Client: The target is 4-carboxymethyl-4-methylbutenolide mutase from Pseudomonas reinekei.

Target sequence: MIRILYLLVKPESMSHEQFRKECVVHFQMSAGMPGLHKYEVRLVAGNPTDTHVPYLDVGRIDAIGECWFASEEQYQVYMESDIRKAWFEHGKYFIGQLKPFVTEELV

Starting antibody Fv: VH: QVQLVQSGAEVKKPGSSVKVSCKASGGSYEIYFVHWVRQAPGQGLEWMGEILPSYGTTDYNQRFKGRVTITADESTSTAYMELSSLRSEDTAVYYCARKDFSPRRKYKVIWGQGTLVTVSS VL: DIVMTQTPLSLSVTPGQPASISCRSSQSLVFLFDDNELHWYLQKPGQSPQLLIYEASNRYSGVPDRFSGSGSGTDFTLKISRVEAEDVGVYYCMQDLQFPYTFGQGTKLEIK

This is the structural model for those sequences.
């Protein structure tokens, strides 16, 4: 399973309420996405207040998204899909900044 | 094959509003976006805004300062652009354009024929 | 706003000769996975714009292979290997990386 994690920051001009709405739309659009096994998005609700561990300071993050792909072949189907391009075009409405992480499953 | 047919030319007085329609005939049911672009006489192209009709998501060029409203009626396959508080510099040809996305074929870009809006006293 | 600057603004070409149009953006147009959000349109006299090249280098369906696009980041080029009479019109580059979407000023191509 290939998993890509995304940190999302909303546009400064967009309210949190509108950002939440567009995240739901983006999730709804992911249904039946070619090559995509699963999509999940979570809003960042806050940070733990316990300071016994050094925190990494990354600034404000508004949401965390994740895509799952069953295989490299399915990832290539997704990458080559015009439906995915439409999905990314919707992303322009509500994603101000984006940081992707391609991950490797360890365990 | 999708075709876009726009409403006819209009002559408007300053301070009024205009609503241009863009009707699709035939075509794709997948995901599509409708854009509005205008062209003043002898000038280049200016993007006005976009709608994703399936979800009602819109974005507008802030140069119009809230004077533009883009809507869509999927039951009639028609998108609309309304420009309010018209000025003489709003005299232009107004185009709709549609980006259609499909799993089976490369995306399609279709333009309407344009609608001349003339704003004069 | 991303400013798109075309050069030249006017071009007069003998039929059968090559033509080249430059487009420069005020910031990089590279999107995820190295895609360039830069497109080329032709508006023939009295007609609506038509897409020629999408994502910097891909010919749109039905566009002759004498048209080619190249470049990345901020500098892009449209080339016509042999200009024909039906190529007359105004050429625009356009970015759709971020709202508002913007066009270059246009390059008018005429037959000499």
């Amino acid at each position: 399973m290939i998993r890509i994690l995304y940190l999302l920051v909303k546009p400064e001009s967009m309210s949190h309420e509108q950002f939440r709405k567009e995240c739901v739309v983006h999730f709804q659009m992911s249904a039946g996405m070619p090559g995509l096994h699963k999509y999940e998005v979570r809003l960042v609700a806050g940070n733990p207040t316990d300071t016994h561990v050094p925190y990494l300071d990354v600034g404000r993050i508004d949401a965390i998204g994740e895509c799952w792909f069953a295989s490299e072949e399915q990832y290539q189907v997704y990458m080559e899909s015009d439906i995915r391009k439409a999905w990314f075009e919707h992303g322009k409405y509500f994603i101000g900044q984006l940081k992707p992480f391609v991950t490797e499953e360890l365990v | 094959q999708v075709q876009l047919v726009q409403s006819g030319a209009e002559v408007k007085k300053p301070g009024s509003s205009v609503k241009v329609s863009c009707k699709a005939s035939g075509g794709s049911y997948e995901i599509y976006f409708v854009h509005w672009v205008r062209q003043a006489p002898g000038q280049g192209l200016e993007w006005m805004g976009e709608i994703l009709p399936s979800y009602g998501t819109t974005d507008y060029n802030q140069r119009f300062k809230g004077r533009v409203t883009i809507t869509a009626d999927e039951s009639t396959s028609t998108a609309y652009m309304e420009l309010s508080s018209l000025r003489s510099e709003d005299t232009a040809v107004y185009y709709c354009a549609r980006k259609d996305f499909s799993p089976r074929r490369k995306y399609k870009v279709i333009w309407g024929q344009g609608t001349l809006v003339t704003v004069s006293s | 706003d991303i400013v798109m600057t075309q050069t030249p603004l006017s071009l007069s070409v003998t039929p059968g000769q090559p033509a080249s149009i430059s487009c420069r953006s005020s910031q990089s147009l590279v999107f995820l996975f190295d895609d360039n959000e830069l497109h080329w349109y032709l508006q023939k006299p009295g007609q609506s714009p038509q897409l020629l090249i999408y994502e910097a280098s891909n010919r749109y369906s039905g566009v002759p292979d004498r048209f080619s696009g190249s470049g990345s980041g901020t500098d892009f080029t449209l080339k016509i290997s042999r200009v024909e009479a039906e190529d007359v019109g105004v050429y625009y580059c356009m970015q759709d990386l971020q709202f508002p979407y913007t066009f270059g000023q246009g390059t008018k191509l005429e037959i000499k």

Consultant: All structures and binding effects here are model predictions, so experiments might show something different.

Client: The first trial is H:K106H, numbering each chain sequentially, with H: for heavy, L: for light and no prefix for the target. This CDR-H3 lysine only grazes D82. What happens?

Consultant: Predicted binding is essentially unchanged, so the replacement is not kept. The histidine makes a backbone hydrogen bond to D82, which apparently adds little.

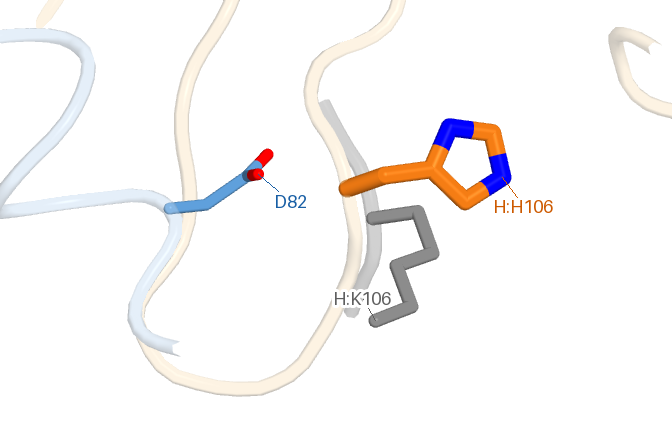
H:K106H near D82, with the old side chain gray, the new one orange and target residues blue. These views use one predicted model apiece and draw its polar contacts as dashes; some don't hold up in repeat predictions, and the text doesn't count them.

Client: What about L:D35E in CDR-L1? The aspartate is at the edge of contact with R84.

Consultant: This is predicted to boost binding, giving the best design so far. Glutamate forms a salt bridge with R84, probably because its extra methylene brings the negative charge within reach. L:F33 also settles against R84, while L:L32 loses contact with L98.

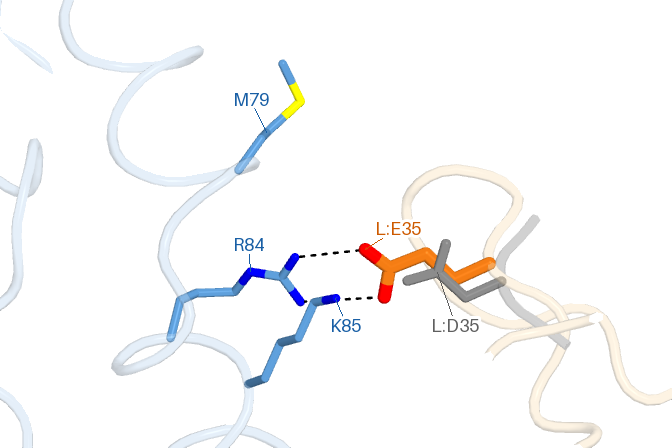
L:D35E with M79, R84 and K85.

Client: Next is H:F101Y in CDR-H3, where the phenylalanine lies against D82, K85 and A86.

Consultant: Modelled binding stays about level, and phenylalanine remains. Tyrosine preserves that packing and adds a hydrogen bond to E89. The bond may only repay the cost of pulling water away from both polar groups.

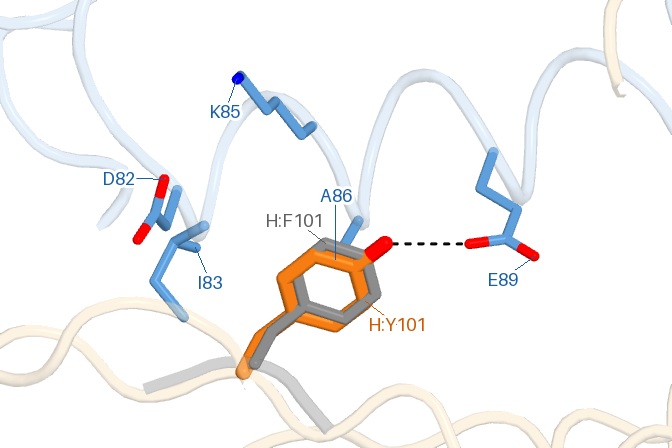
H:F101Y with D82, I83, K85, A86 and E89.

Client: And H:F33Y? This CDR-H1 ring rests against A86, E89 and Y93.

Consultant: It is predicted to diminish binding greatly and is dropped. The complex has no reliable modelled arrangement, so I cannot say what the added hydroxyl touches or explain the loss from contacts.

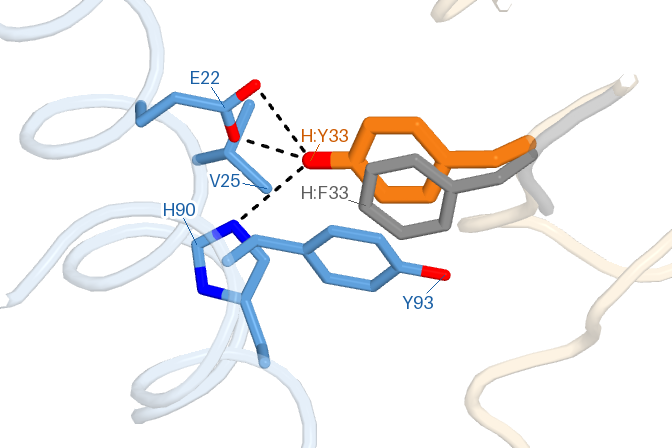
H:F33Y with E22, V25, H90 and Y93, the previous binder superimposed on the new pose.

Client: What if H:K106H comes with L:E35Q? The lysine now sits near the similarly charged K85, and the glutamate pairs with R84.

Consultant: Together they are predicted to diminish binding sharply, so neither is kept. Histidine again makes its backbone bond to D82, but glutamine only brushes R84 and K85. Several packing contacts also go, including L:F33 against R84. Since H:K106H alone is neutral in the starting design, the lost salt bridge is the likelier cause. Position L:35 seems to need both length and charge: aspartate has only the charge, glutamine only the length.

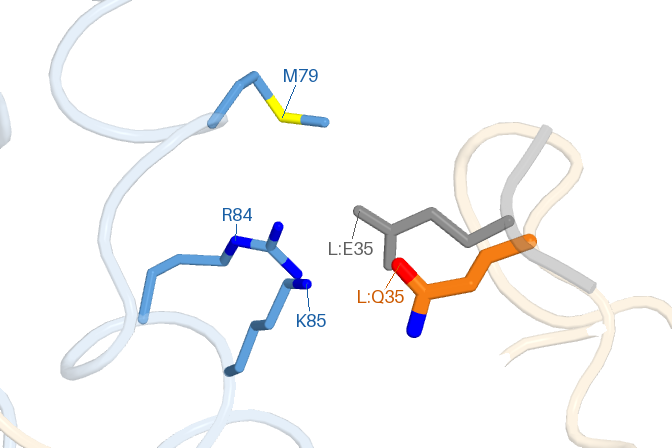
L:E35Q with M79, R84 and K85.

Client: How about H:F101W with L:F99W? The first phenylalanine contacts D82, K85 and A86; the second, in CDR-L3, meets K92 and Y93.

Consultant: The pair is predicted to diminish binding greatly, and both phenylalanines stay. The binder's placement is too uncertain to read contacts from. Tryptophan may be too bulky at one or both sites, but this trial cannot separate them.

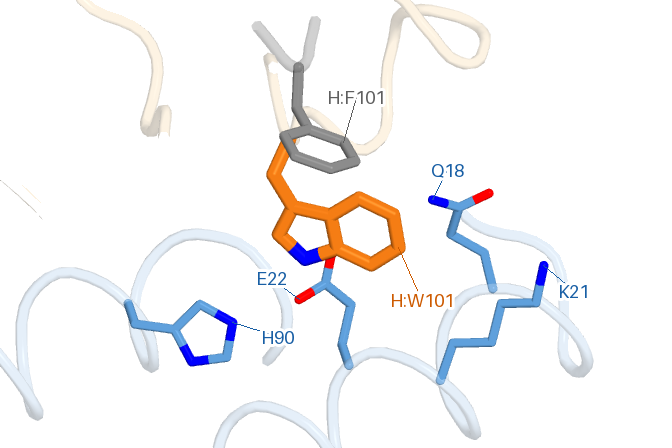
H:F101W with Q18, K21, E22 and H90, the previous binder superimposed on the new pose.

Client: Next comes H:T58S in CDR-H2, where threonine makes only glancing contact with Y93.

Consultant: Predicted binding hardly moves, so the replacement is set aside. Serine is just as marginal against Y93, suggesting that threonine's methyl group contributes little here.

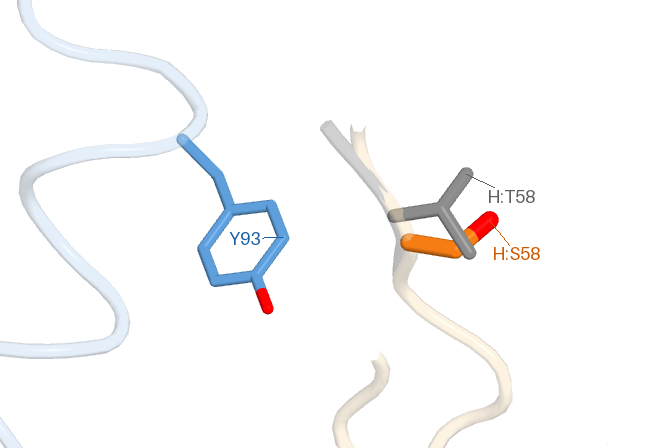
H:T58S beside Y93.

Client: What about H:T57L with H:K106T? In CDR-H2, H:T57 hydrogen-bonds to E22 and lies against both E22 and Y93, while H:K106 is near K85.

Consultant: This combination is predicted to diminish binding severely and is discarded. No dependable structure emerges. Leucine's side chain cannot hydrogen-bond to E22, which is a plausible cost, but neither replacement is tested alone.

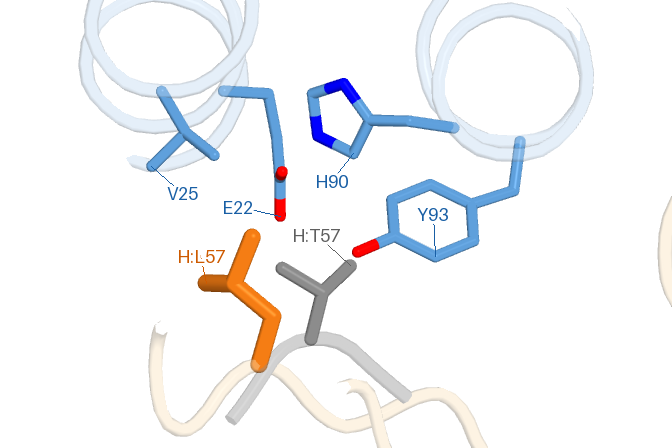
H:T57L with E22, V25, H90 and Y93.

Client: And H:E50Q? This CDR-H2 glutamate presses against Y93 and hydrogen-bonds to it, while sitting close to the negative E89.

Consultant: The replacement is predicted to diminish binding, so glutamate stays. Glutamine scarcely reaches E89 or Y93, and the contacts of H:I31 with A86 and H:L52 with H90 disappear. Although new contacts form elsewhere, glutamate's hold on Y93 seems worth more than relief from charge repulsion.

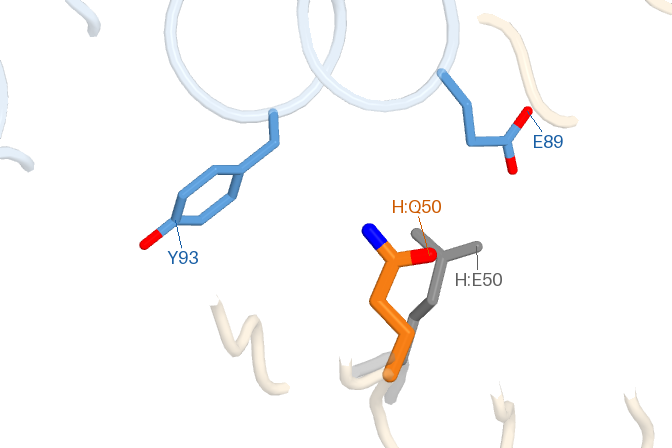
H:E50Q with E89 and Y93.

Client: The next trial combines H:P103T and H:K106N in CDR-H3. Proline leans on I83, and lysine neighbors K85.

Consultant: Binding is predicted to be much the same, and neither is carried forward. Threonine maintains the I83 contact, and asparagine makes a backbone hydrogen bond to D82. As with histidine, that bond brings no evident benefit, though the two replacements could offset each other.

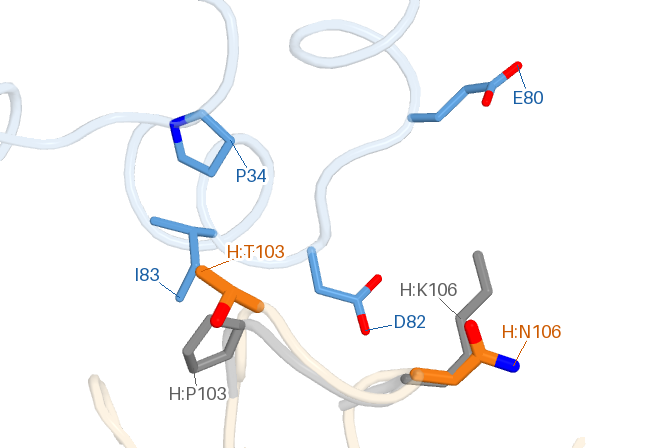
H:P103T and H:K106N with P34, E80, D82 and I83.

Client: What does L:L32Y do? This CDR-L1 leucine sits against F88.

Consultant: It is predicted to boost binding slightly and joins the best design so far. Tyrosine spans F88 and L98, and L:F31 gains contact with K92. The larger ring probably covers this hydrophobic patch better. Merely reaching L98 seems insufficient, since leucine does so in some trials that bring no gain.

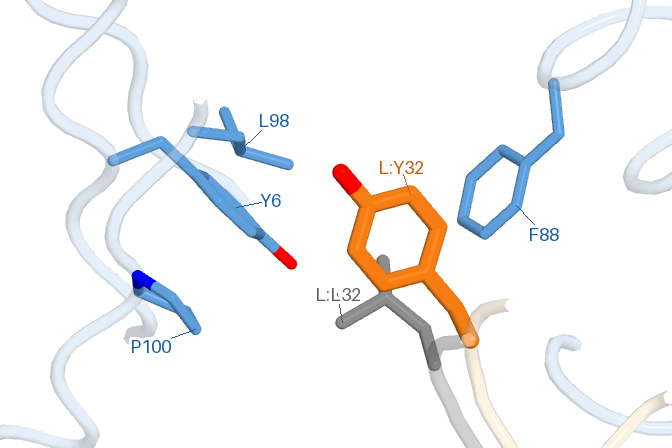
L:L32Y with Y6, F88, L98 and P100.

Client: With that in place, how does H:F33Y fare? The phenylalanine still contacts A86, E89 and Y93.

Consultant: Here it is predicted to diminish binding and is not adopted. Tyrosine retains those contacts and hydrogen-bonds to the backbone of A86 and H90. However, H:E50 loses its packing against Y93, and H:L52 against H90, so disturbing the neighbors may outweigh the new bonds.

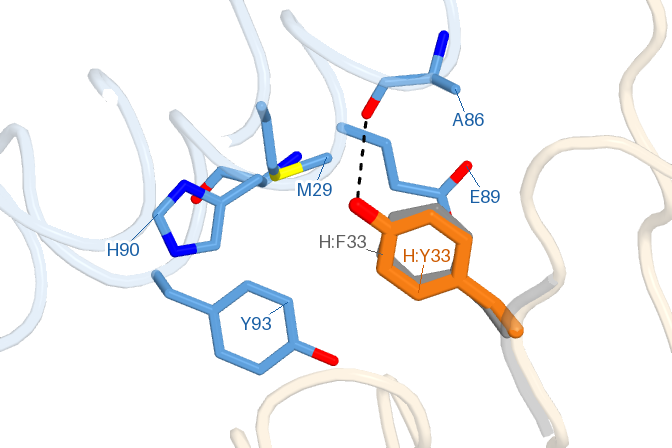
H:F33Y with M29, A86, E89, H90 and Y93.

Client: And H:D59M in CDR-H2? The aspartate lies against Y93.

Consultant: A slight boost to binding is predicted, making this the best design so far. Methionine touches the same residue, so no new partner explains the gain. A flexible, nonpolar side chain may simply suit the aromatic ring better than a carboxylate does.

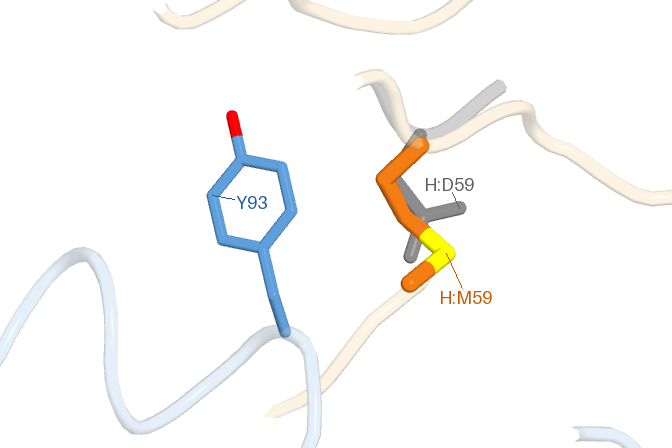
H:D59M beside Y93.

Client: What about H:F33Y together with H:T58S? The phenylalanine now touches A86, E89, H90 and Y93, while the threonine skims Y93.

Consultant: The pair is predicted to boost binding, and both are kept. Tyrosine holds all four contacts and hydrogen-bonds to the backbone of A86 and H90, while serine remains peripheral. H:T57 loses its packing against E22 but keeps the hydrogen bond, and L:E37 is no longer close to the like-charged E89.

This time H:E50 and H:L52 retain their packing. Perhaps H:S58 or H:M59 helps the site accommodate the hydroxyl, but neither new replacement is tested alone on this background, so neither can take the credit.

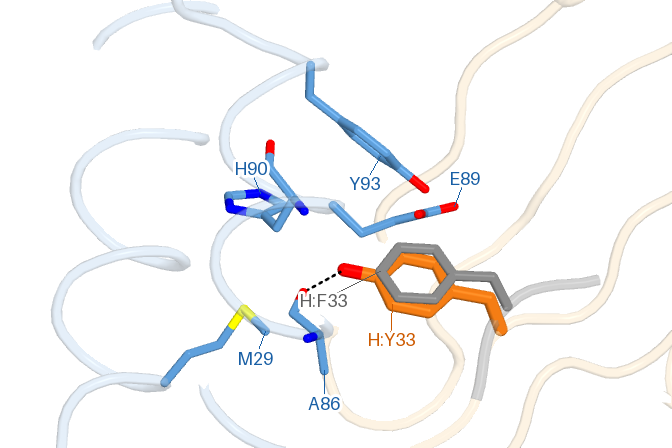
H:F33Y among M29, A86, E89, H90 and Y93.

Client: Which design is best overall?

Consultant: The one carrying L:D35E, L:L32Y, H:D59M, H:F33Y and H:T58S. Together these are predicted to boost binding greatly over the start, and the interface is modelled with confidence.

Final sequence: VH: QVQLVQSGAEVKKPGSSVKVSCKASGGSYEIYYVHWVRQAPGQGLEWMGEILPSYGTSMYNQRFKGRVTITADESTSTAYMELSSLRSEDTAVYYCARKDFSPRRKYKVIWGQGTLVTVSS VL: DIVMTQTPLSLSVTPGQPASISCRSSQSLVFYFDENELHWYLQKPGQSPQLLIYEASNRYSGVPDRFSGSGSGTDFTLKISRVEAEDVGVYYCMQDLQFPYTFGQGTKLEIK

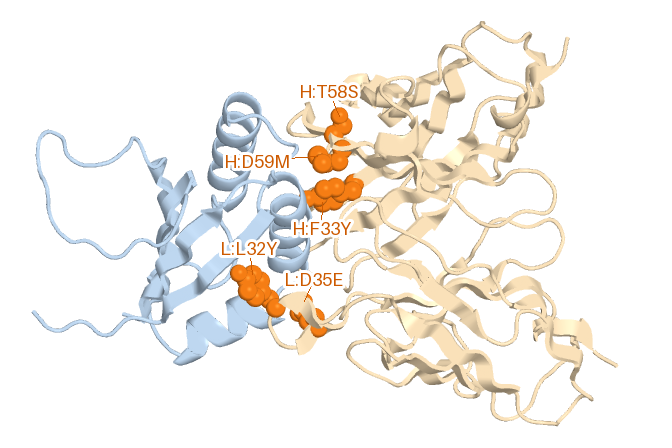
The whole final complex, with the target pale blue, the binder pale orange and side chains that differ from the start as orange spheres.

Client: So what does this target want from a binder?

Consultant: The predictions favor complementary charges along the target's helical stretch from D82 to Y93. L:E35 pairs with R84, L:E55 with K85, L:E37 with K92, and H:K99 with E89. Only the first is probed here, and it appears to need glutamate's reach and charge.

They also favor aromatic and nonpolar packing: L:Y32 over F88 and L98, H:F101 against K85 and A86, and H:M59 and L:F99 around Y93. The hydrogen bonds from H:E50 to Y93 and, less certainly, H:T57 to E22 look worth preserving. Tyrosine at H:33 is favored only in the design that also has H:S58 and H:M59.

The predictions argue against neutralizing H:E50 or L:E35, placing tryptophan at both H:101 and L:99, or combining H:T57L with H:K106T. An extra hydrogen bond seems to help little if it costs the packing around it.